Client: The target is a carrier domain-containing protein from Opitutae: MPSKQEIETLVLETVSLLAKDFEIPTLETPNSDSLLFGPEAPLDSMALVNLIADLEDATLEAFGASITLADEKAMSARTSPFKDVQSITAAIAERL

The starting antibody Fv, with each chain numbered sequentially, is: VH: QVQLVQSGAEVKKPGSSVKVSCKASGGTLSIKEYSWVRQAPGQGLEYLGYIFASFDAIRYNQKFKGRVTITADKSTSTAYMELSSLRSEDTAVYYCAREDFDDNGKILGQYWGQGTMVTVSS VL: DVVMTQSPLSLPVTLGQPASISCRSSQSLDRGRHPGFLYWFQQRPGQSPRRLIYKVSNRDSGVPDRFSGSGSGTDFTLKISRVEAEDVGVYYCMQTVKSPRTFGQGTKLEIK

This is the structural model for those sequences.
């Protein structure tokens, strides 16, 4: 089972690559507090859905786990799991 | 099988506001994005903005920032667009559209409402 | 704003013949491993728009295989291999890479 730090590293790397590809400078060198999606956050809807796909692929490749991030639990949560790096890291950890 | 039904046509005076509703029926659990697009008579399509319903994550075309408000009610599967300080050039058909993504973030499909004619005249 | 420029603006076509519509963006829509979010829409007379193509070349469900999309960078094309009477309408490209999302000005397809 990967540690939370290993999962966060995967998230940070995935966000950085997507940010470079999508030309989002504020996310090219992200940290665990970086905002991702929400009011005033840098990802638009299309970037978010690509990030979800990239993270699921990366999780499968790195940890051998096929996870679903945008499930019913995620969509009904009071606090969005897609809000920031910490939240997505926790959401991945919960599904491993 | 998703259907989007919009509220009826409206005639408004300059300076007033209009609020158009867009009720969805059918469909399954998915990531849902509601978009608003308008079309002035004889003209092309113009994007107003979007909302992801469960996140209240909203993006507006800056042309309309300050005049447009987009909201959604997840419990009733209804999106809303309100345009304030109406001008004659806001006369248009206003469309809602919804894009659905599966639980892996892949595009599932897109659906459009029937349109709502908003006429702004003195 | 990213400007989307379509050509031609008017496209008369003989039934059964191919049609081709060009869409050019004012800046590249390429995004590395993620091809540009370039979409094509059809609006038949008196109807709401309908998406035909998403992510440059993927047909939506229920869209006939005579419709195809291609392109990269700033240049994109919608092709109809054999035009049918039901294809009459206005076609729009749209980009979703930069906010705000923007449409081309439209291409009116008519049967000669």
């Amino acid at each position: 089972m990967p540690s939370k730090q290993e999962i966060e590293t995967l998230v940070l790397e995935t966000v950085s690559l997507l940010a470079k590809d999508f030309e989002i400078p504020t996310l090219e060198t992200p940290n665990s507090d970086s905002l991702l999606f929400g009011p005033e956050a840098p990802l638009d809807s299309m970037a978010l859905v690509n990030l979800i796909a990239d993270l699921e692929d990366a999780t499968l490749e790195a940890f051998g786990a096929s996870i679903t991030l945008a499930d019913e639990k995620a969509m009904s949560a009071r606090t969005s799991p897609f809000k920031d790096v910490q939240s997505i890291t926790a959401a991945i950890a919960e599904r491993l | 099988q998703v259907q989007l039904v919009q509220s009826g046509a409206e005639v408004k005076k300059p300076g007033s506001s209009v609020k158009v509703s867009c009720k969805a029926s059918g469909g399954t659990l998915s990531i849902k994005e509601y978009s608003w697009v308008r079309q002035a008579p004889g003209q092309g399509l113009e994007y107003l903005g979007y909302i992801f319903a469960s996140f209240d994550a909203i993006r507006y075309n800056q042309k309309f920032k300050g005049r447009v408000t987009i909201t959604a009610d997840k419990s009733t599967s209804t999106a809303y667009m309100e345009l304030s300080s109406l001008r004659s050039e806001d006369t248009a058909v206003y469309y809602c559209a919804r894009e659905d993504f599966d639980d892996n973030g892949k595009i599932l499909g897109q659906y459009w409402g029937q349109g709502t004619m908003v006429t702004v005249s003195s | 704003d990213v400007v989307m420029t379509q050509s031609p603006l008017s496209l008369p076509v003989t039934l059964g013949q191919p049609a081709s519509i060009s869409c050019r963006s004012s800046q590249s829509l390429d995004r590395g491993r993620h091809p540009g979010f370039l979409y094509w829409f059809q609006q038949r007379p008196g109807q709401s728009p309908r998406r035909l193509i998403y992510k440059v070349s993927n047909r939506d469900s229920g869209v006939p295989d005579r419709f195809s999309g291609s392109g990269s960078g700033t240049d994109f094309t919608l092709k109809i291999s054999r035009v049918e009477a039901e294809d009459v309408g206005v076609y729009y490209c749209m980009q979703t890479v930069k906010s705000p999302r923007t449409f081309g000005q439209g291409t009116k397809l008519e049967i000669k």

Consultant: All structures and binding effects here are model predictions, not experimental findings.

Client: Does binding survive VL R33M intact?

Consultant: No, it is predicted to weaken. VL Arg33, in CDR-L1, forms salt bridges with target Asp21 and Asp54, and with methionine there the antibody cannot be placed reliably. This acidic patch probably needs a polar partner, so the arginine stays.

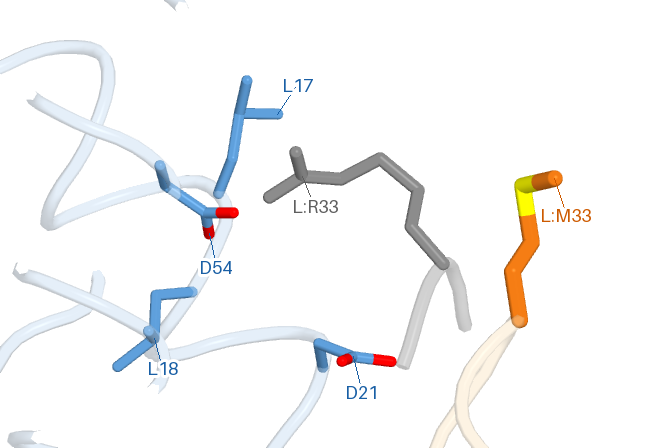
VL R33M near target Leu17, Leu18, Asp21 and Asp54, with the old side chain gray, the new one orange and target residues blue. In every panel, a dashed line is a polar contact in that particular model; the discussion ignores those that don't recur across predictions.

Client: Is the interaction likely to be reinforced by VL S99I?

Consultant: No, it is predicted to stay as it is. VL Ser99 in CDR-L3 has no consistent contact, while isoleucine rests against target Asp44. A hydrocarbon beside a carboxylate presumably offers little, and the mutation is not kept.

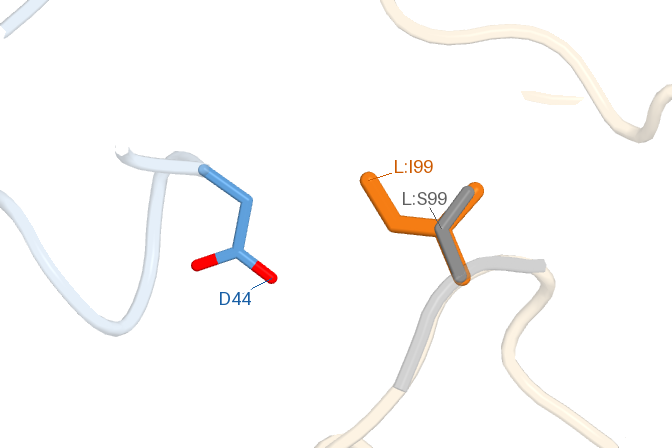
VL S99I beside target Asp44.

Client: If we make VL T96F, do we lose affinity?

Consultant: No, predicted affinity holds. VL Thr96 in CDR-L3 only grazes target Asp44 and Met46. Phenylalanine packs against that methionine, a reasonable hydrophobic match that brings no clear benefit, so the baseline stands.

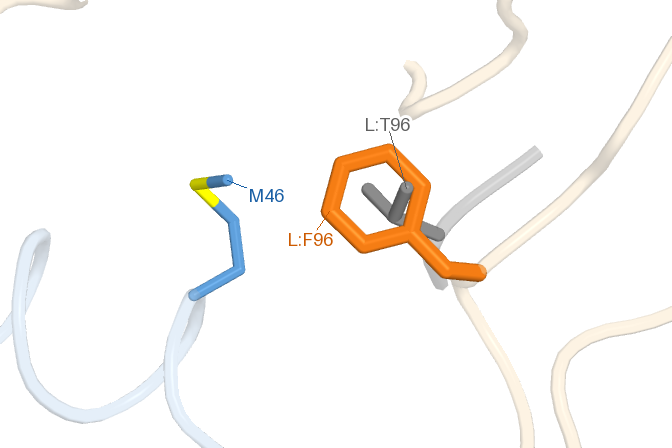
VL T96F beside target Met46.

Client: Is a candidate with VH F101N plus VL D30H, R31N and R101M a better binder than the baseline?

Consultant: No, it is modelled as a poorer one, with no dependable bound structure. In the baseline, VH Phe101 lies against target Met46 and Val49, and VL Arg101 hydrogen-bonds to target Ser45. VL Arg31 contacts target Asp21 and Phe22 and pairs with Glu23, while VL Asp30 has no regular partner. No single mutation can be blamed, and all four are dropped.

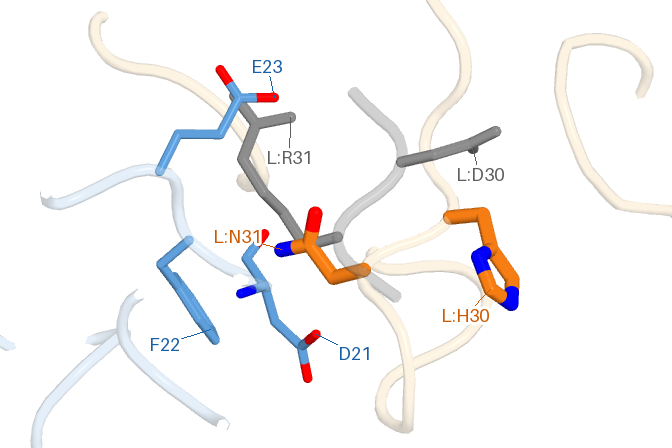
VL R31N and D30H near target Asp21, Phe22 and Glu23.

Client: Would VH D103P tighten or loosen the grip on the target?

Consultant: Tighten it, by prediction. VH Asp103 in CDR-H3 touches target Thr68 and Ala70, and proline keeps only Ala70. VH Asn104 gains a hydrogen bond to target Glu56, though VH Phe55 loses target Met75. Proline may steady the loop, and shedding a negative charge near that glutamate may also help. This becomes the baseline.

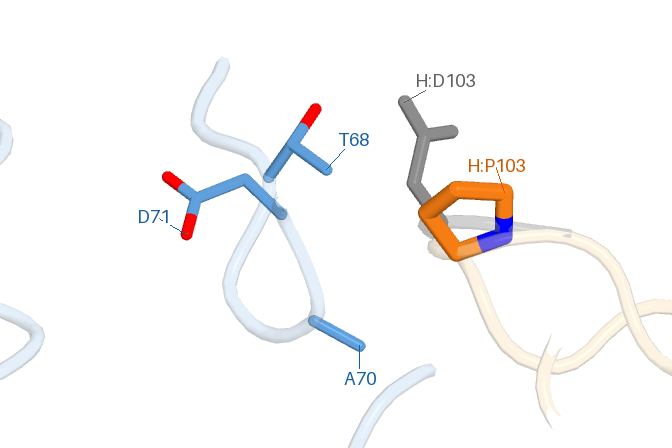
VH D103P near target Thr68, Ala70 and Asp71.

Client: Tell me if VH F52M compromises binding.

Consultant: It doesn't; predicted binding strengthens. VH Phe52 in CDR-H2 contacts target Phe37, Ser45, Leu48 and Val49. Methionine keeps just the first two, but VH Phe55 regains target Met75. A slimmer, flexible side chain may let the loop settle better. The mutation carries forward.

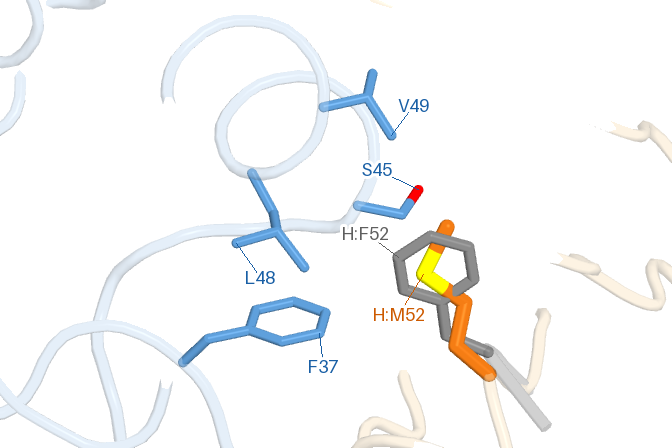
VH F52M among target Phe37, Ser45, Leu48 and Val49.

Client: Does binding survive VL R31M intact?

Consultant: Yes, it is expected to. Methionine keeps the CDR-L1 arginine's contact with target Phe22, but gives up Asp21 and the Glu23 salt bridge. VH Asn104 also loses a hydrogen bond to target Thr68, and VL His34 loses target Leu18. The salt bridge appears dispensable, but without a gain the baseline is unchanged.

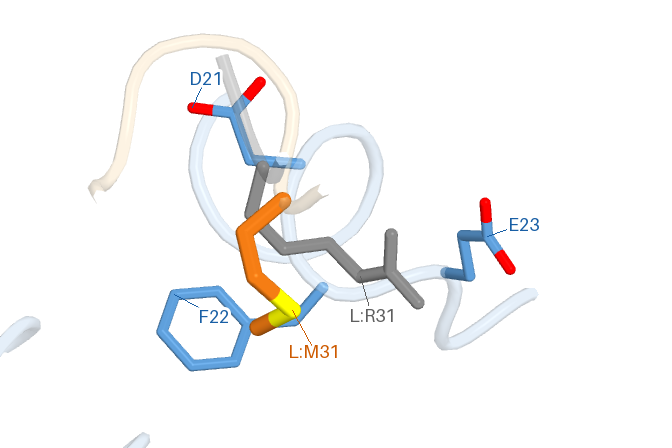
VL R31M near target Asp21, Phe22 and Glu23.

Client: Is the interaction likely to be reinforced by VH G105R?

Consultant: No, the prediction is that it is undermined. VH Gly105 lies just within reach of target Val49 and Ile52. Arginine finds no lasting partner, and VH Asn104 loses both its hydrogen bond and its packing with target Glu56, although VL Phe37 picks up target Asn50. The added bulk may displace CDR-H3, so glycine stays.

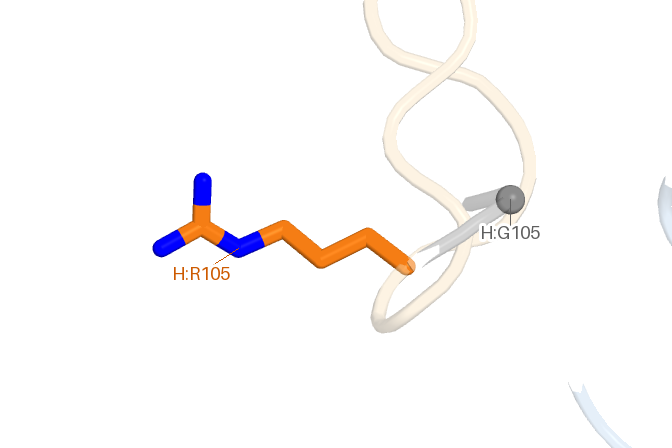
VH G105R, with the old binder laid onto the new pose.

Client: If we make VH N104S, do we lose affinity?

Consultant: No, computed affinity is kept. VH Asn104 hydrogen-bonds to target Glu56 and Thr68 and packs against the glutamate. Serine retains only the bond to that glutamate, which may be enough to hold level. It is not adopted.

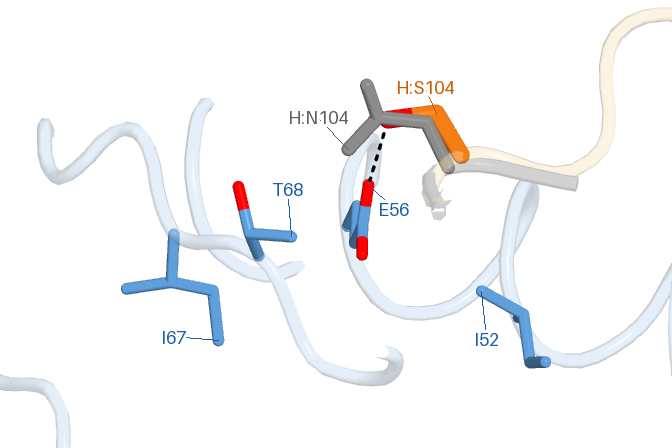
VH N104S near target Ile52, Glu56, Ile67 and Thr68.

Client: Is the VH N104H candidate a better binder than the baseline?

Consultant: Yes, it is predicted to be the better binder. Histidine preserves the hydrogen bond and packing with target Glu56, and leans on target Thr68 instead of bonding to it. Its ring plausibly supplies a broader surface while still satisfying the carboxylate. It joins the baseline.

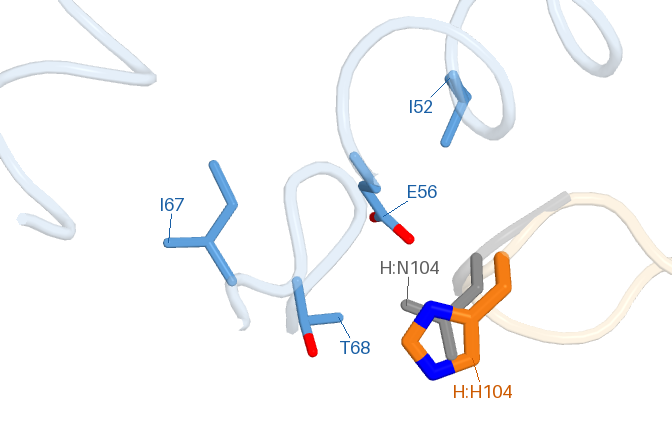
VH N104H near target Ile52, Glu56, Ile67 and Thr68.

Client: Would VL R31I tighten or loosen the grip?

Consultant: Neither, in the model. Of the arginine's partners, target Asp21, Phe22 and Glu23, isoleucine keeps only Phe22. VL His34 also loses target Asn50 and its hydrogen bond to target Asp54. As with methionine, covering the aromatic ring seems sufficient here. The baseline keeps arginine.

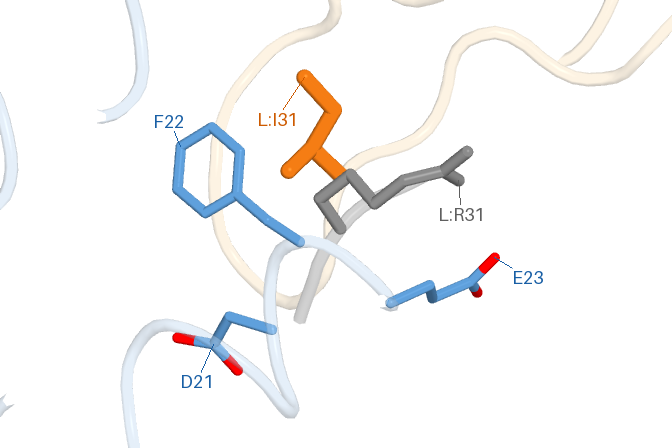
VL R31I near target Asp21, Phe22 and Glu23.

Client: Tell me if VH F101K, P103F and H104R, together with VL R31I, compromise binding.

Consultant: Yes, predicted binding is severely compromised, and no credible complex emerges. The set replaces VH Phe101 on target Met46 and Val49, the lightly touching VH Pro103, VH His104 on target Glu56 and Thr68, and VL Arg31 with its salt bridge. Since VL R31I is tolerated alone, suspicion falls on the three CDR-H3 mutations, whose effects cannot be separated. None of the four is kept.

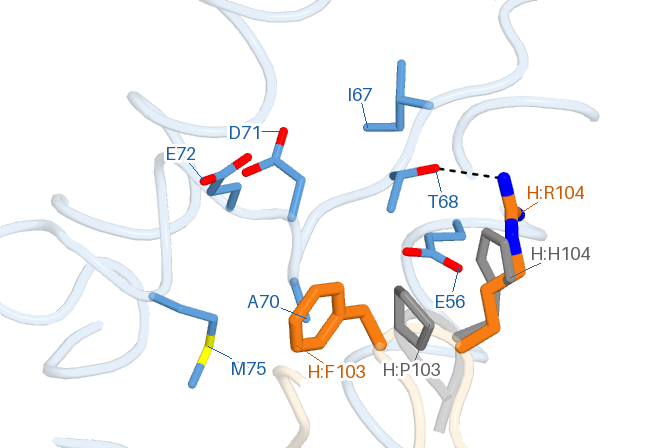
VH P103F and H104R near target Glu56, Thr68, Ala70, Glu72 and Met75.

Client: Does binding survive VH S30E intact?

Consultant: Yes, intact as modelled. Serine and glutamate alike only brush target Met75 from CDR-H1. VH Ile31 gains that methionine as VH Leu29 loses it, VH Asp56 gains a backbone hydrogen bond with target Gly38, and VH Met52 loses target Phe37. These shifts may cancel, and serine stays.

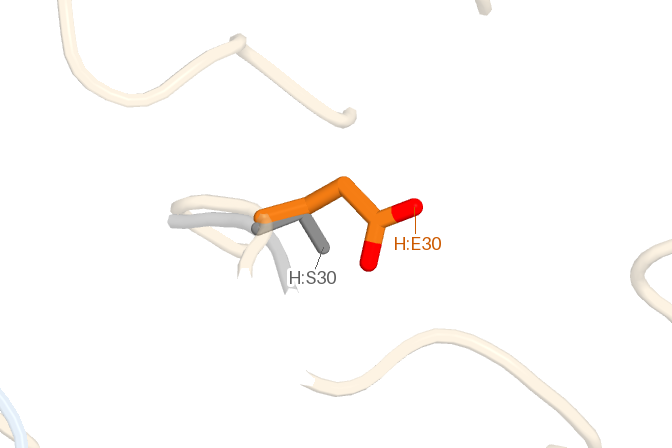
The site of VH S30E.

Client: Is the interaction likely to be reinforced by VL R33Y?

Consultant: No, it is expected to be left as is. In this baseline VL Arg33 forms a salt bridge with target Asp21. Tyrosine packs against target Leu17 and Asp21 and hydrogen-bonds to target Asp54 and the Leu18 backbone. The backbones of VL Gly32, Tyr33 and His34 also bond to target Asp21. Hydrogen bonding can apparently replace the charge, something methionine's side chain does poorly. Arginine remains in the baseline.

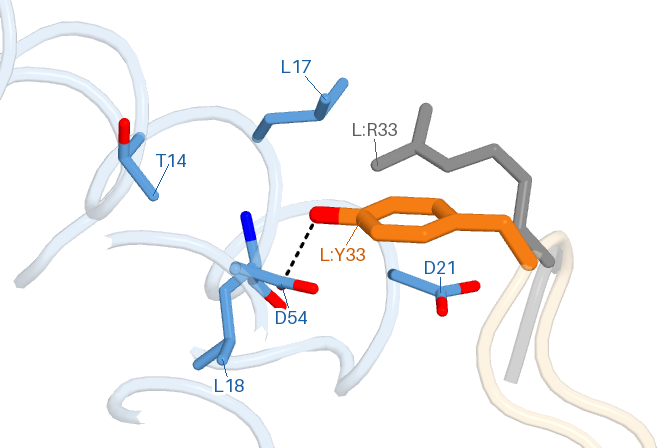
VL R33Y near target Thr14, Leu17, Leu18, Asp21 and Asp54.

Client: If we make VH F55L, do we lose affinity?

Consultant: Yes, predicted affinity falls. VH Phe55 in CDR-H2 sits among target Phe37, Leu48, Met75 and Phe82. Leucine keeps the last three but loses the first, while VH Ile31 gains target Met75. This hydrophobic patch seems to prefer the larger aromatic ring, which stays.

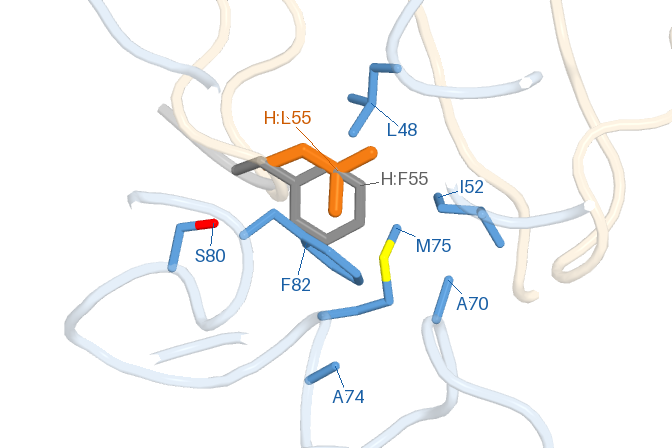
VH F55L among target Leu48, Ile52, Ala74, Met75 and Phe82.

Client: Does the VH A57G candidate bind better than the baseline?

Consultant: Yes, it is computed to bind better. VH Ala57 rests on target Phe37, which glycine hardly reaches. However, VH Phe55 adds target Ala70 and Ala74, and VH Ile31 adds target Met75. Removing the methyl group may free CDR-H2 to seat its ring more fully. This is the new baseline.

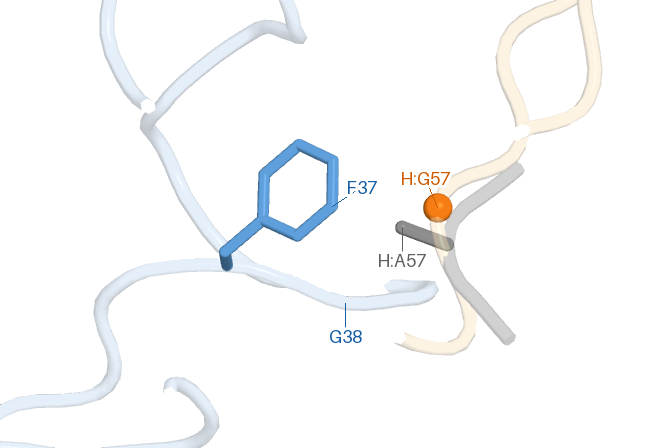
VH A57G beside target Phe37 and Gly38.

Client: Would VH D56N and E99Q with VL P35G and T96V tighten or loosen the grip?

Consultant: They are predicted to tighten it. VL Val96 packs against target Met46, which threonine only skims, and VL Val97 gains target Phe22. Before and after, VH position 56 is marginal to target Gly38 and Pro39, VH position 99 is marginal to target Met46, and VL position 35 has no stable contact. VH Phe55 loses target Pro81, and VL Arg31 loses its packing against target Glu23.

Removing two negative charges may suit this acidic target, but no mutation can be credited alone, especially as VL T96F reaches the same methionine without benefit. All four carry forward.

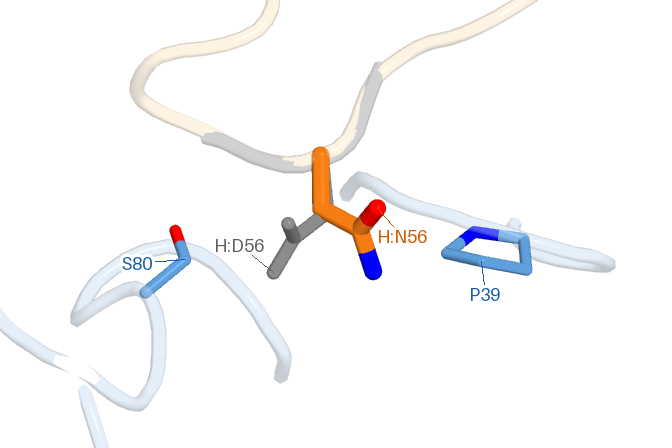
VH D56N near target Pro39 and Ser80.

Client: Tell me if VH Y50H compromises binding.

Consultant: No, predicted binding is intact. VH Tyr50 in CDR-H2 lies against target Ser45 and hydrogen-bonds to its backbone, whereas histidine bonds to target Asp44. VL Arg101 gains a salt bridge to that aspartate, and VH Phe55 recovers target Pro81. It looks like an even exchange of polar contacts, so tyrosine stays.

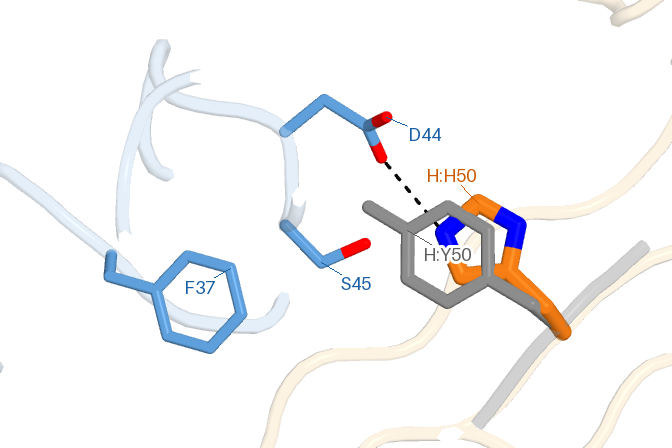
VH Y50H near target Phe37, Asp44 and Ser45.

Client: Which candidate is best overall?

Consultant: The one combining VH F52M, D56N, A57G, E99Q, D103P and N104H with VL P35G and T96V. It is predicted to bind far better than the start, with a confidently modelled interface. Its sequence is: VH: QVQLVQSGAEVKKPGSSVKVSCKASGGTLSIKEYSWVRQAPGQGLEYLGYIMASFNGIRYNQKFKGRVTITADKSTSTAYMELSSLRSEDTAVYYCARQDFDPHGKILGQYWGQGTMVTVSS VL: DVVMTQSPLSLPVTLGQPASISCRSSQSLDRGRHGGFLYWFQQRPGQSPRRLIYKVSNRDSGVPDRFSGSGSGTDFTLKISRVEAEDVGVYYCMQVVKSPRTFGQGTKLEIK

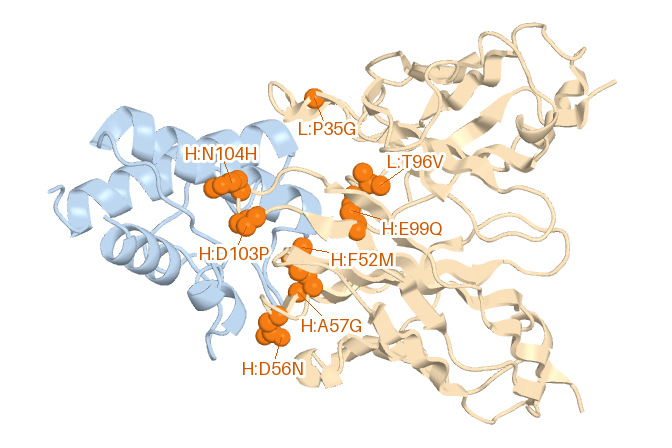
The whole final complex, with the target pale blue, the binder pale orange and side chains that differ from the start as orange spheres.

Client: What does this target want from a binder?

Consultant: The predictions favor a hydrophobic center flanked by polar partners for the target's acidic residues. An aromatic ring at VH 55 covers target Phe37, Met75 and Phe82, apparently helped by a flexible methionine at VH 52 and glycine at VH 57. VH Phe101, VL Phe37 and VL Val96 surround target Met46, while VH Glu33, VH Tyr50 and VL Arg101 hydrogen-bond to target Ser45.

On the flanks, they favor a hydrogen-bond donor at VH 104 for target Glu56, with histidine the best of those tried and proline just before it. VL 33 can use arginine or tyrosine to engage target Asp21 and Asp54. VL 31 accepts charged or nonpolar side chains that reach target Phe22.

They argue against methionine at VL 33, leucine at VH 55 and arginine at VH 105. Both combinations that make VH 101 polar also fare badly, though that mutation is never isolated. An added contact alone does not ensure better predicted binding, and some gains come from a side chain touching less while its neighbors touch more.